The site on this target is a greasy edge fringed with polar groups. Phenylalanine, valine, proline and leucine side chains invite a hydrophobic binder surface, but threonine, glutamine, glutamate and aspartate sit right beside them. A binder has to bury the first group without neglecting the second, and bulk that suits one spot may crowd the next.

The target is diaminopimelate epimerase from Campylobacterota, an enzyme of bacterial lysine and cell-wall precursor synthesis. The binder is a 74-residue minibinder. Every structure and every binding effect here is computed; nothing has been measured.

Target sequence: MTYTKYSASGNDFVIFHTFVEQDFSSKAIKLCNRTEGIGADGLVALVPSTEADFKWLFYNSDGSVASMCGNATRAVAHYAYNNGLANSSMKFLTQAGLIESIVEGNIVQTQMTKPKAIKEAFEQEGFTWFLIDTGVPHLVAIVDNLEKYDHDICAKMRYEYNANVNLVKVEDKKLFVRTYERGVEGETKACGTGMVACFLRCLDLNLVEEKALVYPISQEELTISKIEGKIYFKGAVKKVFTTSI

Starting binder sequence: QDEFEEFLERLLEELSDEEKVLLYKKLEKMSEEELRKFFEWMARMMGLKEVTKEQMQRVIDRLEERVEEYRRRQ

Modelled complex:
């Protein structure tokens, strides 16, 4: 079986395609293992679909079914185009429904899940928070300095609201984001759904235009756009290698 | 023609007996429209523009043959 390793914004994935839809939990555990396998955060299998160019089956490295991930969608779109499973403009079926993607070289733009505000803005722990679901729940606080990020405050907010926690600084209509990620239970270098949440909050407050550059801790330059009510996330991906096992 | 036969041979070799059974059962339950979409997916994997109705039937027949052979051994 041939597997391709992808990297997108600091997340890595083992990707393959097959005709037969089945449970790949055990394969995910084996192949994602950093020392005994290929090593990745997740495994994605692409399978035939009658509704779309393909359907994905996405697993965490522990074999559990993974949540929606904008890094995974970008990697998968590039893989599908590179392997002739879809044209450069494509649709594929996920647990969140159909996702649109466009591949332009190593840059991929992907449609994000329709956002849903969960709670009006509120004051807590010295910040003004906004809670929004962008595929998973995110708290957003706008700050004048990212050094206000506090591990203990973020952990408390994460637990209380069962959500990822984001602080965003706006400078020259650009966004700089720090994220405490649920499941990791600590700060991550980049969180695509969190950056979308930050963008949407800032857009609602007229702090950015409908297209904005966003920089996570990794300092990777990403673009988020709102076009005719749909949210798009654009950034580079890397095909690391292809191997047979 | 030779490209299709080479692909069909690889497909049958790469699938386990259990996977062949799962695929055959899935294809058997598909409507005509669903079969056409499935084989369009197959054509993309093979680098072909399309798979003929005759070729689609050959895939189904060869798969059925292997499934029946597997059942006799059980």
């Amino acid at each position: 079986m041939t597997y391709t390793k992808y990297s997108a914004s600091g997340n890595d994935f083992v990707i393959f395609h097959t005709f037969v839809e089945q449970d790949f939990s055990s394969k995910a555990i084996k192949l994602c293992n950093r020392t005994e396998g290929i090593g990745a955060d997740g495994l994605v299998a692409l399978v035939p679909s009658t509704e779309a160019d393909f359907k994905w089956l996405f697993y965490n490295s522990d074999g559990s079914v993974a949540s929606m991930c904008g890094n995974a969608t970008r990697a998968v779109a590039h893989y599908a185009y590179n392997n002739g499973l879809a044209n450069s403009s494509m649709k594929f079926l996920t647990q969140a429904g159909l996702i649109e993607s466009i591949v332009e070289g190593n840059i991929v733009q992907t449609q994000m899940t329709k956002p849903k505000a969960i709670k009006e803005a509120f004051e807590q722990e010295g910040f003004t928070w906004f809670l929004i679901d962008t595929g998973v729940p995110h708290l957003v606080a706008i700050v004048d300095n990212l050094e206000k990020y506090d591990h203990d405050i973020c952990a408390k907010m994460r637990y209380e609201y069962n959500a990822n926690v984001n602080l965003v600084k706006v400078e020259d209509k650009k966004l700089f984001v720090r994220t405490y990620e649920r499941g990791v239970e600590g700060e991550t270098k980049a969180c695509g759904t969190g950056m979308v949440a930050c963008f949407l909050r800032c857009l609602d407050l007229n702090l950015v235009e409908e297209k904005a550059l966003v920089y996570p801790i990794s300092q990777e330059e990403l673009t988020i756009s709102k076009i005719e009510g749909k949210i798009y996330f654009k950034g580079a991906v890397k095909k690391v290698f292809t191997t047979s096992i | 023609q030779d490209e299709f036969e080479e692909f069909l041979e690889r497909l049958l070799e790469e699938l386990s007996d259990e996977e062949k059974v799962l695929l055959y059962k899935k294809l058997e339950k598909m409507s005509e429209e669903e079969l056409r979409k499935f084989f369009e997916w197959m054509a993309r994997m093979m680098g072909l523009k399309e798979v003929t109705k005759e070729q689609m039937q050959r895939v189904i027949d060869r798969l059925e043959e292997r499934v029946e052979e597997y059942r006799r051994r059980q």

In the starting model, helix 3 of the binder does most of the work. Trp41 spans the target's His17, Thr18, Phe19, Val47, Pro48 and Leu85, Phe38 covers Phe19 and Pro48, and Glu34 and Lys37 meet Thr50. Helices 1 and 2 add Phe7 and Leu11 against Phe19, Leu22 against Val20, and Glu19 hydrogen-bonded to Gln22. This design is the first baseline.

## Met45 to Ala

Q: Which direction does the affinity for the target move with Met45 to Ala, on helix 3?

A: Upward, by prediction. Met45 lies against the target's His17 and Phe19, while Ala45 keeps only Phe19. Less contact but a better rank suggests that the longer side chain is a tight fit here. The baseline now carries Ala45.

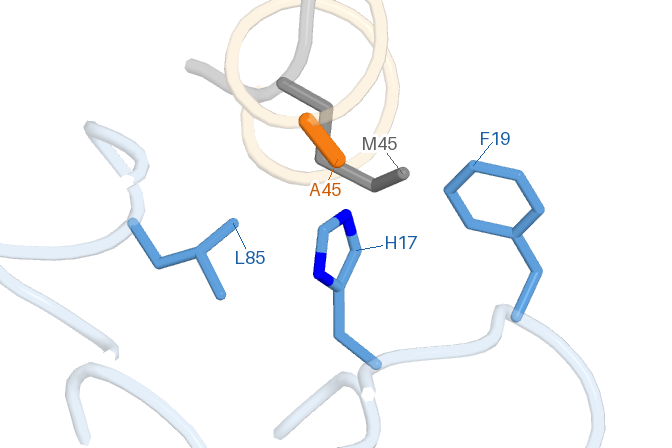
Met45 to Ala beside the target's His17, Phe19 and Leu85, with the old side chain gray, the new one orange and the target blue. These views use one predicted model apiece and draw its polar contacts as dashes; the text counts only contacts that most of the models share.

## Glu19 to Tyr

Q: Does swapping Glu19 to Tyr, on helix 2, confer improved recognition of the target?

A: No, predicted recognition worsens. Glu19 hydrogen-bonds to the target's Gln22. Tyr19 gives that up, touches Val20 and Gln22, and hydrogen-bonds to Thr18 and to the backbone of Phe19 and Val20. Elsewhere, Trp41 loses Phe54 and Ala45 loses Phe19, while Phe38 picks up Phe19. The new residue's own contacts look richer, so they don't explain the drop. Glu19 stays.

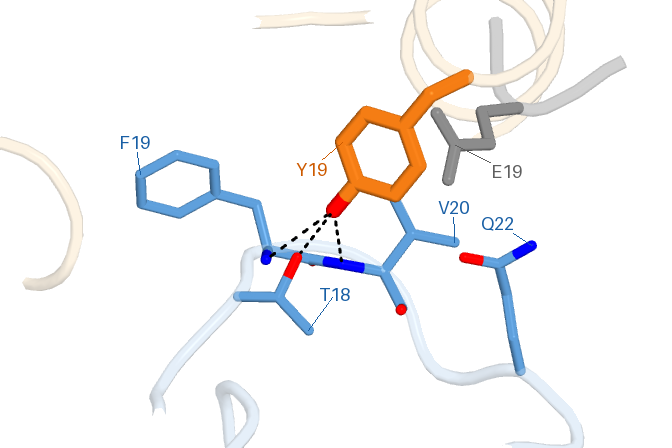
Glu19 to Tyr, shown with the target's Thr18, Phe19, Val20 and Gln22.

## Leu22 to Tyr

Q: Does Leu22 to Tyr, also on helix 2, weaken or strengthen binding to the target?

A: It weakens it, the model predicts. Leu22 rests on the target's Val20. Tyr22 still does, and adds a hydrogen bond to the backbone of Glu21. That extra bond doesn't pay off, perhaps because a bulkier, more polar side chain suits this greasy contact less well. The baseline keeps Leu22.

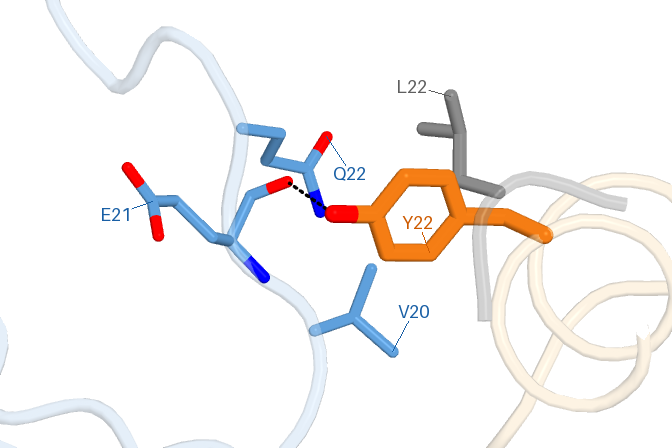
Leu22 to Tyr, near the target's Val20, Glu21 and Gln22.

## Trp41 to Phe

Q: Is Trp41 to Phe, in the middle of helix 3, harmful or helpful to the complex with the target?

A: Helpful, by prediction. Trp41 covers the target's His17, Phe19, Val47, Pro48, Phe54 and Leu85, and hydrogen-bonds to the backbone of Asp53. Phe41 loses that bond and His17 but holds the other five. Meanwhile the binder's Arg44 reaches in, touching Leu85 and hydrogen-bonding to the backbone of Asp53 and Leu85. A plausible reading is that the smaller aromatic ring keeps the greasy contact while Arg44 takes over the polar part. Phe41 joins Ala45 in the baseline.

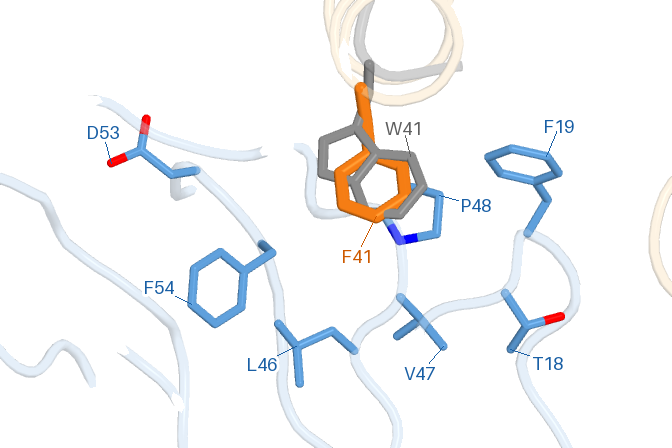
Trp41 to Phe among the target's Thr18, Phe19, Leu46, Val47, Pro48, Asp53 and Phe54.

## Met30 to Phe

Q: Gain, loss or no change from Met30 to Phe, in the loop between helices 2 and 3?

A: No real change is predicted. Neither Met30 nor Phe30 holds a lasting contact with the target, so a neutral result is unsurprising. The baseline keeps Met30.

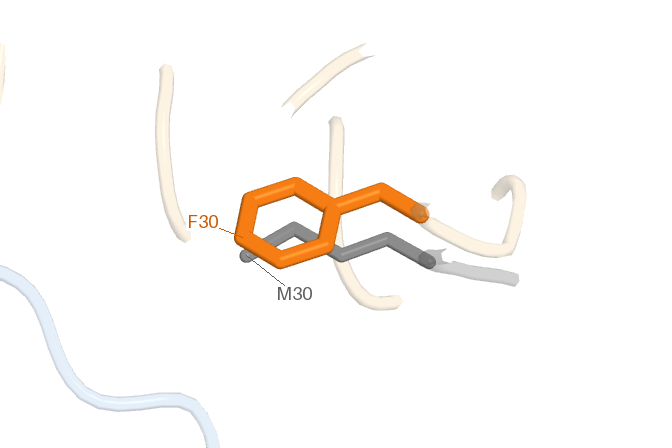
Met30 to Phe, with no target residue close enough to be drawn.

## Phe38 to Ala with Lys49 to Tyr

Q: Which direction does the affinity for the target move with Phe38 to Ala, on helix 3, plus Lys49 to Tyr, in the loop after it?

A: Downward, and by a large predicted margin. Position 38 still meets the target's Phe19 and Pro48 as alanine, and position 49 has no steady partner before or after. The surroundings shift, though: Leu15 leaves Val20, Phe41 leaves Phe19, and Lys26 loses its salt bridge with Glu21, while Leu23, Leu27 and Phe39 move onto Phe19. With two swaps at once, this mutant can't say which is to blame. Neither is kept.

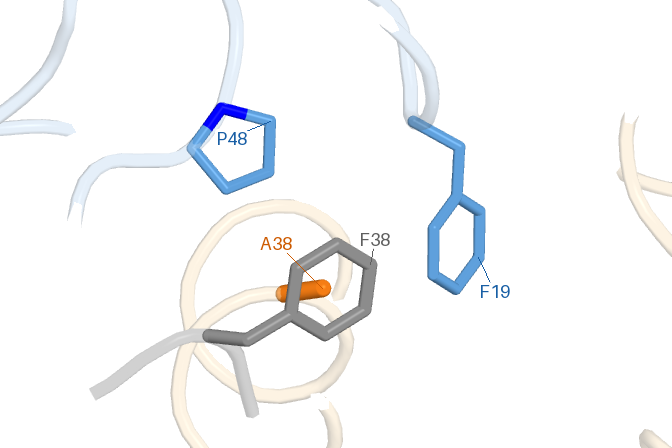
Phe38 to Ala, shown with the target's Phe19 and Pro48.

## Glu34 to Leu

Q: Does Glu34 to Leu, near the start of helix 3, confer improved recognition of the target?

A: No, recognition worsens in the prediction. Both side chains sit against the target's Thr50, so the contact itself survives. What goes is the charge, and a polar neighbor like Thr50 may favor a polar partner. Glu34 stays.

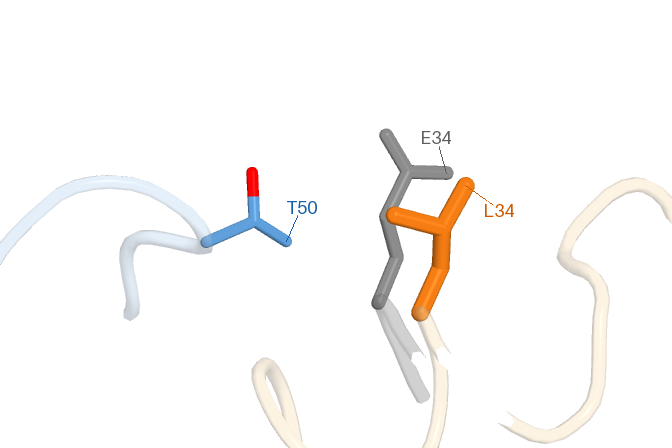
Glu34 to Leu beside the target's Thr50.

## Phe38 to Ala alone

Q: Does Phe38 to Ala, this time without the change at 49, weaken or strengthen binding to the target?

A: It weakens it greatly, by prediction. Phe38 covers the target's Phe19 and Pro48; Ala38 keeps only Pro48. Phe41 also slips from Phe19 to Leu46, Leu15 leaves Val20, and Arg44 loses its hydrogen bond to the Asp53 backbone, though Leu23 and Phe39 reach Phe19. This swap alone is enough for a large drop, probably because alanine is too small to fill the space of the aromatic ring. Phe38 remains.

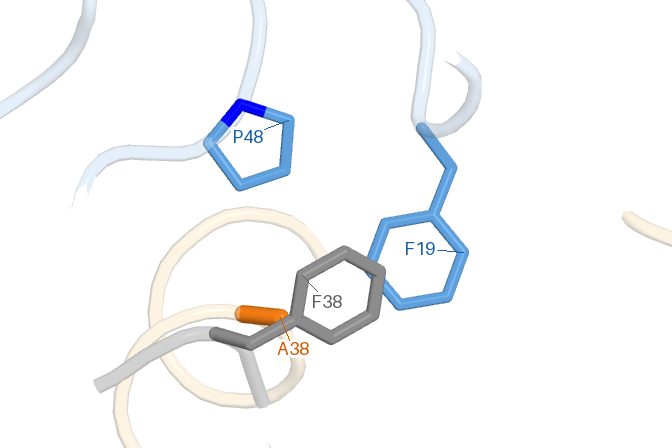
Phe38 to Ala as a single swap, with the target's Phe19 and Pro48.

## Ala45 to Phe

Q: Is Ala45 to Phe, back at the first position changed, harmful or helpful to the complex with the target?

A: Harmful, and severely so in the prediction. Ala45 touches only the target's Phe19, whereas Phe45 touches His17, Phe19 and Leu85. More contact with a much worse rank again points to limited room at this position. The baseline keeps Ala45.

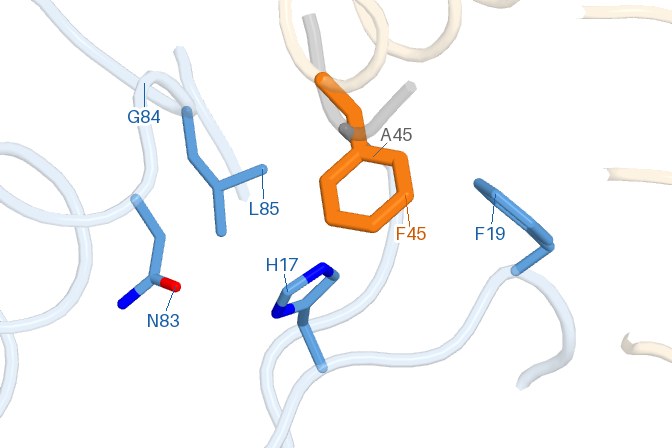
Ala45 to Phe near the target's His17, Phe19, Asn83, Gly84 and Leu85.

## Met42 to Tyr

Q: Gain, loss or no change from Met42 to Tyr, on helix 3?

A: Loss, and a large one by prediction. Met42 and Tyr42 both lie against the target's Phe19, and no other contact changes. The contacts therefore don't explain the result, although the larger, more rigid ring may simply fit less well. Met42 stays.

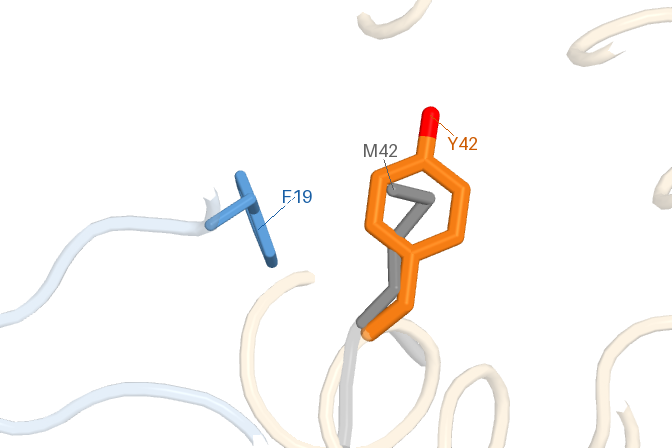
Met42 to Tyr beside the target's Phe19.

## Leu22 to Ile with Lys49 to Tyr

Q: Which direction does the affinity for the target move with Leu22 to Ile plus Lys49 to Tyr?

A: Nowhere much; the prediction stays about level. Ile22 rests on the target's Val20 just as Leu22 does, and position 49 again finds no steady partner. One greasy side chain replacing another of similar size fits a flat result, though the pair can't be separated here. Neither swap is carried forward.

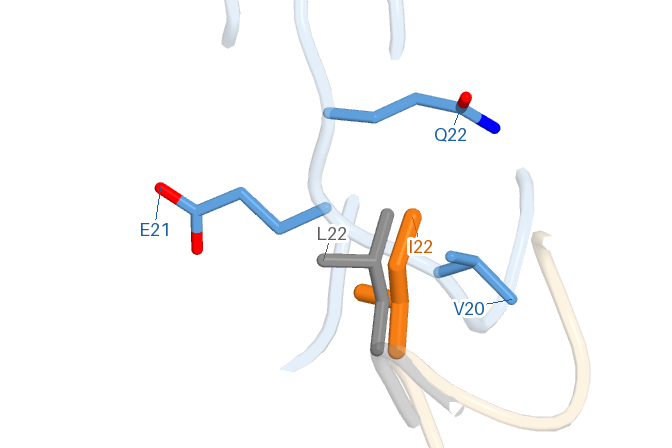
Leu22 to Ile, with the target's Val20, Glu21 and Gln22.

## Lys37 to Thr

Q: Does Lys37 to Thr, on helix 3, confer improved recognition of the target?

A: No, predicted recognition worsens. Lys37 and Thr37 both touch the target's Thr50, but in the mutant Phe7 loses Phe19 and Leu15 loses Val20. The shorter side chain may also offer less reach along this polar stretch. Lys37 stays.

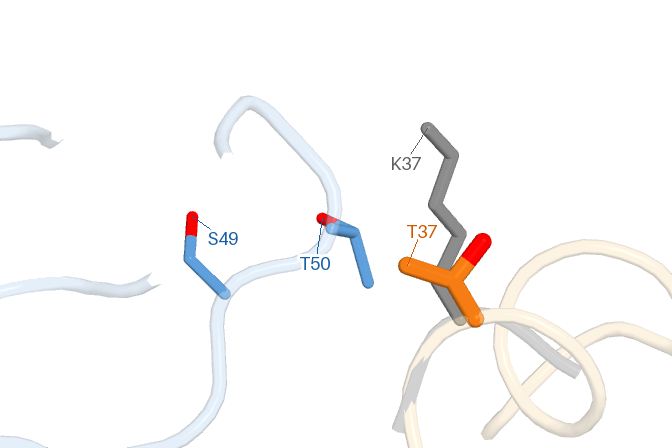
Lys37 to Thr beside the target's Ser49 and Thr50.

## Glu34 to Ile

Q: Does Glu34 to Ile weaken or strengthen binding to the target?

A: It weakens it, and by a wide predicted margin. As with leucine, the contact with the target's Thr50 survives and the charge disappears. Two greasy replacements now rank below glutamate, which fits a preference for a polar side chain here. The baseline keeps Glu34.

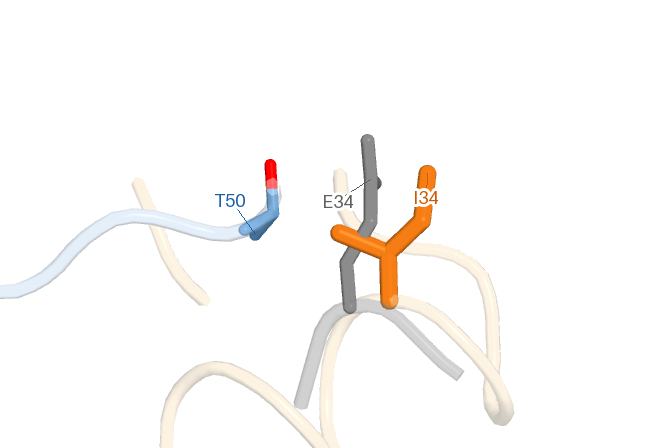
Glu34 to Ile next to the target's Thr50.

## Leu11 to Glu

Q: Is Leu11 to Glu, on helix 1, harmful or helpful to the complex with the target?

A: Harmful, according to the prediction. Leu11 lies against the target's Phe19, and Glu11 stays in touch with it. The likely problem is a charged group where a greasy one meets an aromatic ring. Leu11 stays.

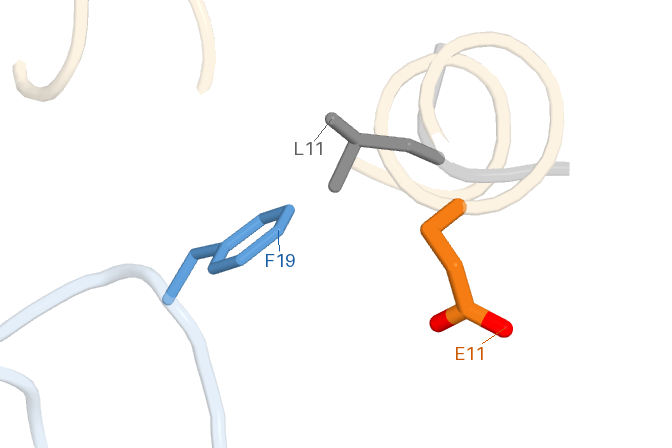
Leu11 to Glu, shown with the target's Phe19.

## Lys37 to Gln with Glu40 to Lys

Q: Gain, loss or no change from Lys37 to Gln plus Glu40 to Lys, both on helix 3?

A: Gain, by prediction. Gln37 keeps Lys37's contact with the target's Thr50 and adds a hydrogen bond to the backbone of Ala52. Position 40 has no steady partner either way. Met30 and Phe38 now reach Thr50 and Phe41 regains His17, while Arg44 loses its hydrogen bond to the Asp53 backbone. The new bond from Gln37 is an appealing explanation, but the swaps are never separated, so the credit is shared. Both enter the baseline.

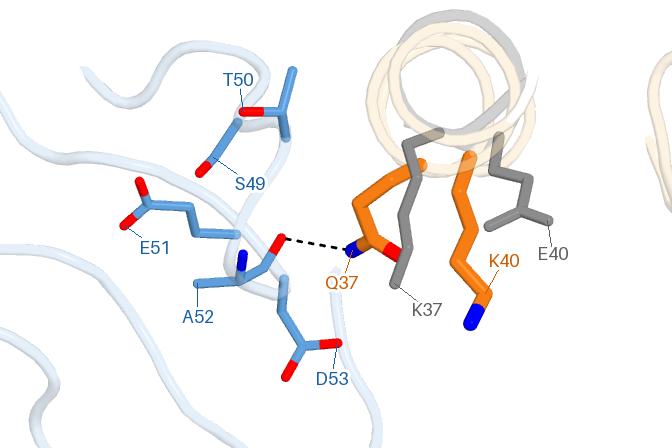
Lys37 to Gln and Glu40 to Lys, near the target's Ser49, Thr50, Glu51, Ala52 and Asp53.

## Gln37 to His with Ala45 to Trp

Q: Which direction does the affinity for the target move with Gln37 to His plus Ala45 to Trp?

A: Downward, with a large predicted loss. His37 keeps the target's Thr50 but drops the hydrogen bond to the Ala52 backbone. Trp45 gains His17, including a hydrogen bond, and Leu85, while keeping Phe19. Phe38 loses Thr50, and Phe41 loses His17 and Leu46. Bulk at 45 is a likely contributor, given the phenylalanine result, but this mutant doesn't isolate it. Gln37 and Ala45 stay.

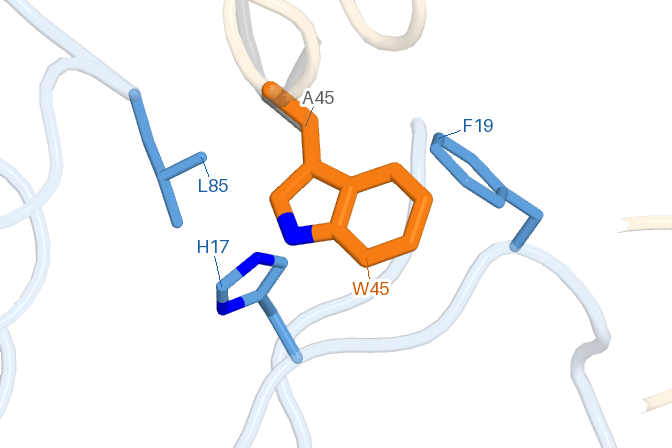
Ala45 to Trp beside the target's His17, Phe19 and Leu85.

## Glu19 to Arg with Lys26 to Asn

Q: Does combining Glu19 to Arg with Lys26 to Asn, both on helix 2, confer improved recognition of the target?

A: No, recognition becomes far worse in the prediction. Glu19 touches the target's Val20 and hydrogen-bonds to Gln22; Arg19 only touches Gln22. Lys26 forms a salt bridge with Glu21, and Asn26 has no steady partner. Phe38 also loses Thr50, and Phe41 loses His17. Losing a charge pair fits the decline, but the two swaps can't be told apart. Neither is kept.

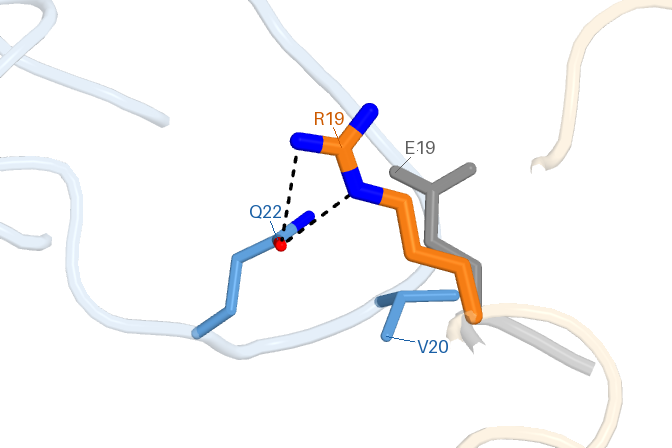
Glu19 to Arg, with the target's Val20 and Gln22.

## The best design

The overall best is the baseline carrying Ala45, Phe41, Gln37 and Lys40. It is predicted to bind far better than the starting design, and its modelled interface is confident, though still untested.

Best binder sequence: QDEFEEFLERLLEELSDEEKVLLYKKLEKMSEEELRQFFKFMARAMGLKEVTKEQMQRVIDRLEERVEEYRRRQ

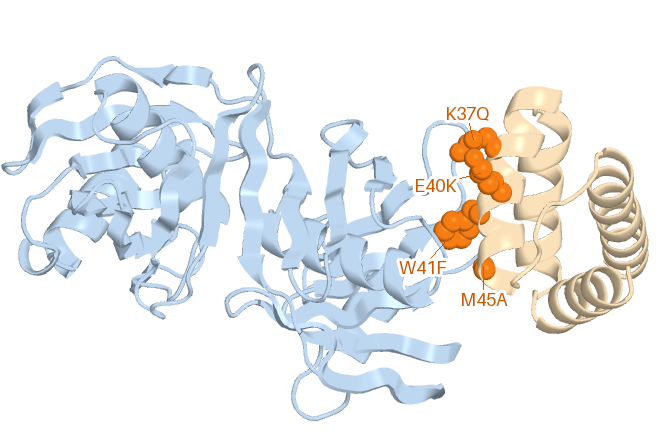
The whole complex, target pale blue and binder pale orange, with the side chains that differ from the start as orange spheres.

## What this target wants from a binder

The predictions favor a greasy helical face built around the target's Phe19, with polar side chains at its rim. On helix 3, position 38 wants a full-sized aromatic, since alanine is much worse. Position 41 favors phenylalanine over tryptophan, and covers the stretch from His17 to Leu85. Position 42 favors methionine over tyrosine, and position 45 favors small alanine: methionine and phenylalanine both rank lower there, extra contacts notwithstanding.

Near Thr50, glutamate at 34 outranks leucine and isoleucine. At 37 a longer polar side chain looks best, with glutamine promising but tested only alongside Lys40. On helix 1, position 11 favors leucine over a charge. On helix 2, position 22 favors a plain aliphatic over tyrosine, and glutamate at 19 outranks tyrosine. Keeping Glu19 and Lys26 together also looks wise, though their separate shares are unknown.

The main things to avoid are bulk at 45, greasy side chains at 34 and charge against Phe19. A longer contact list is no guarantee of a better predicted binder.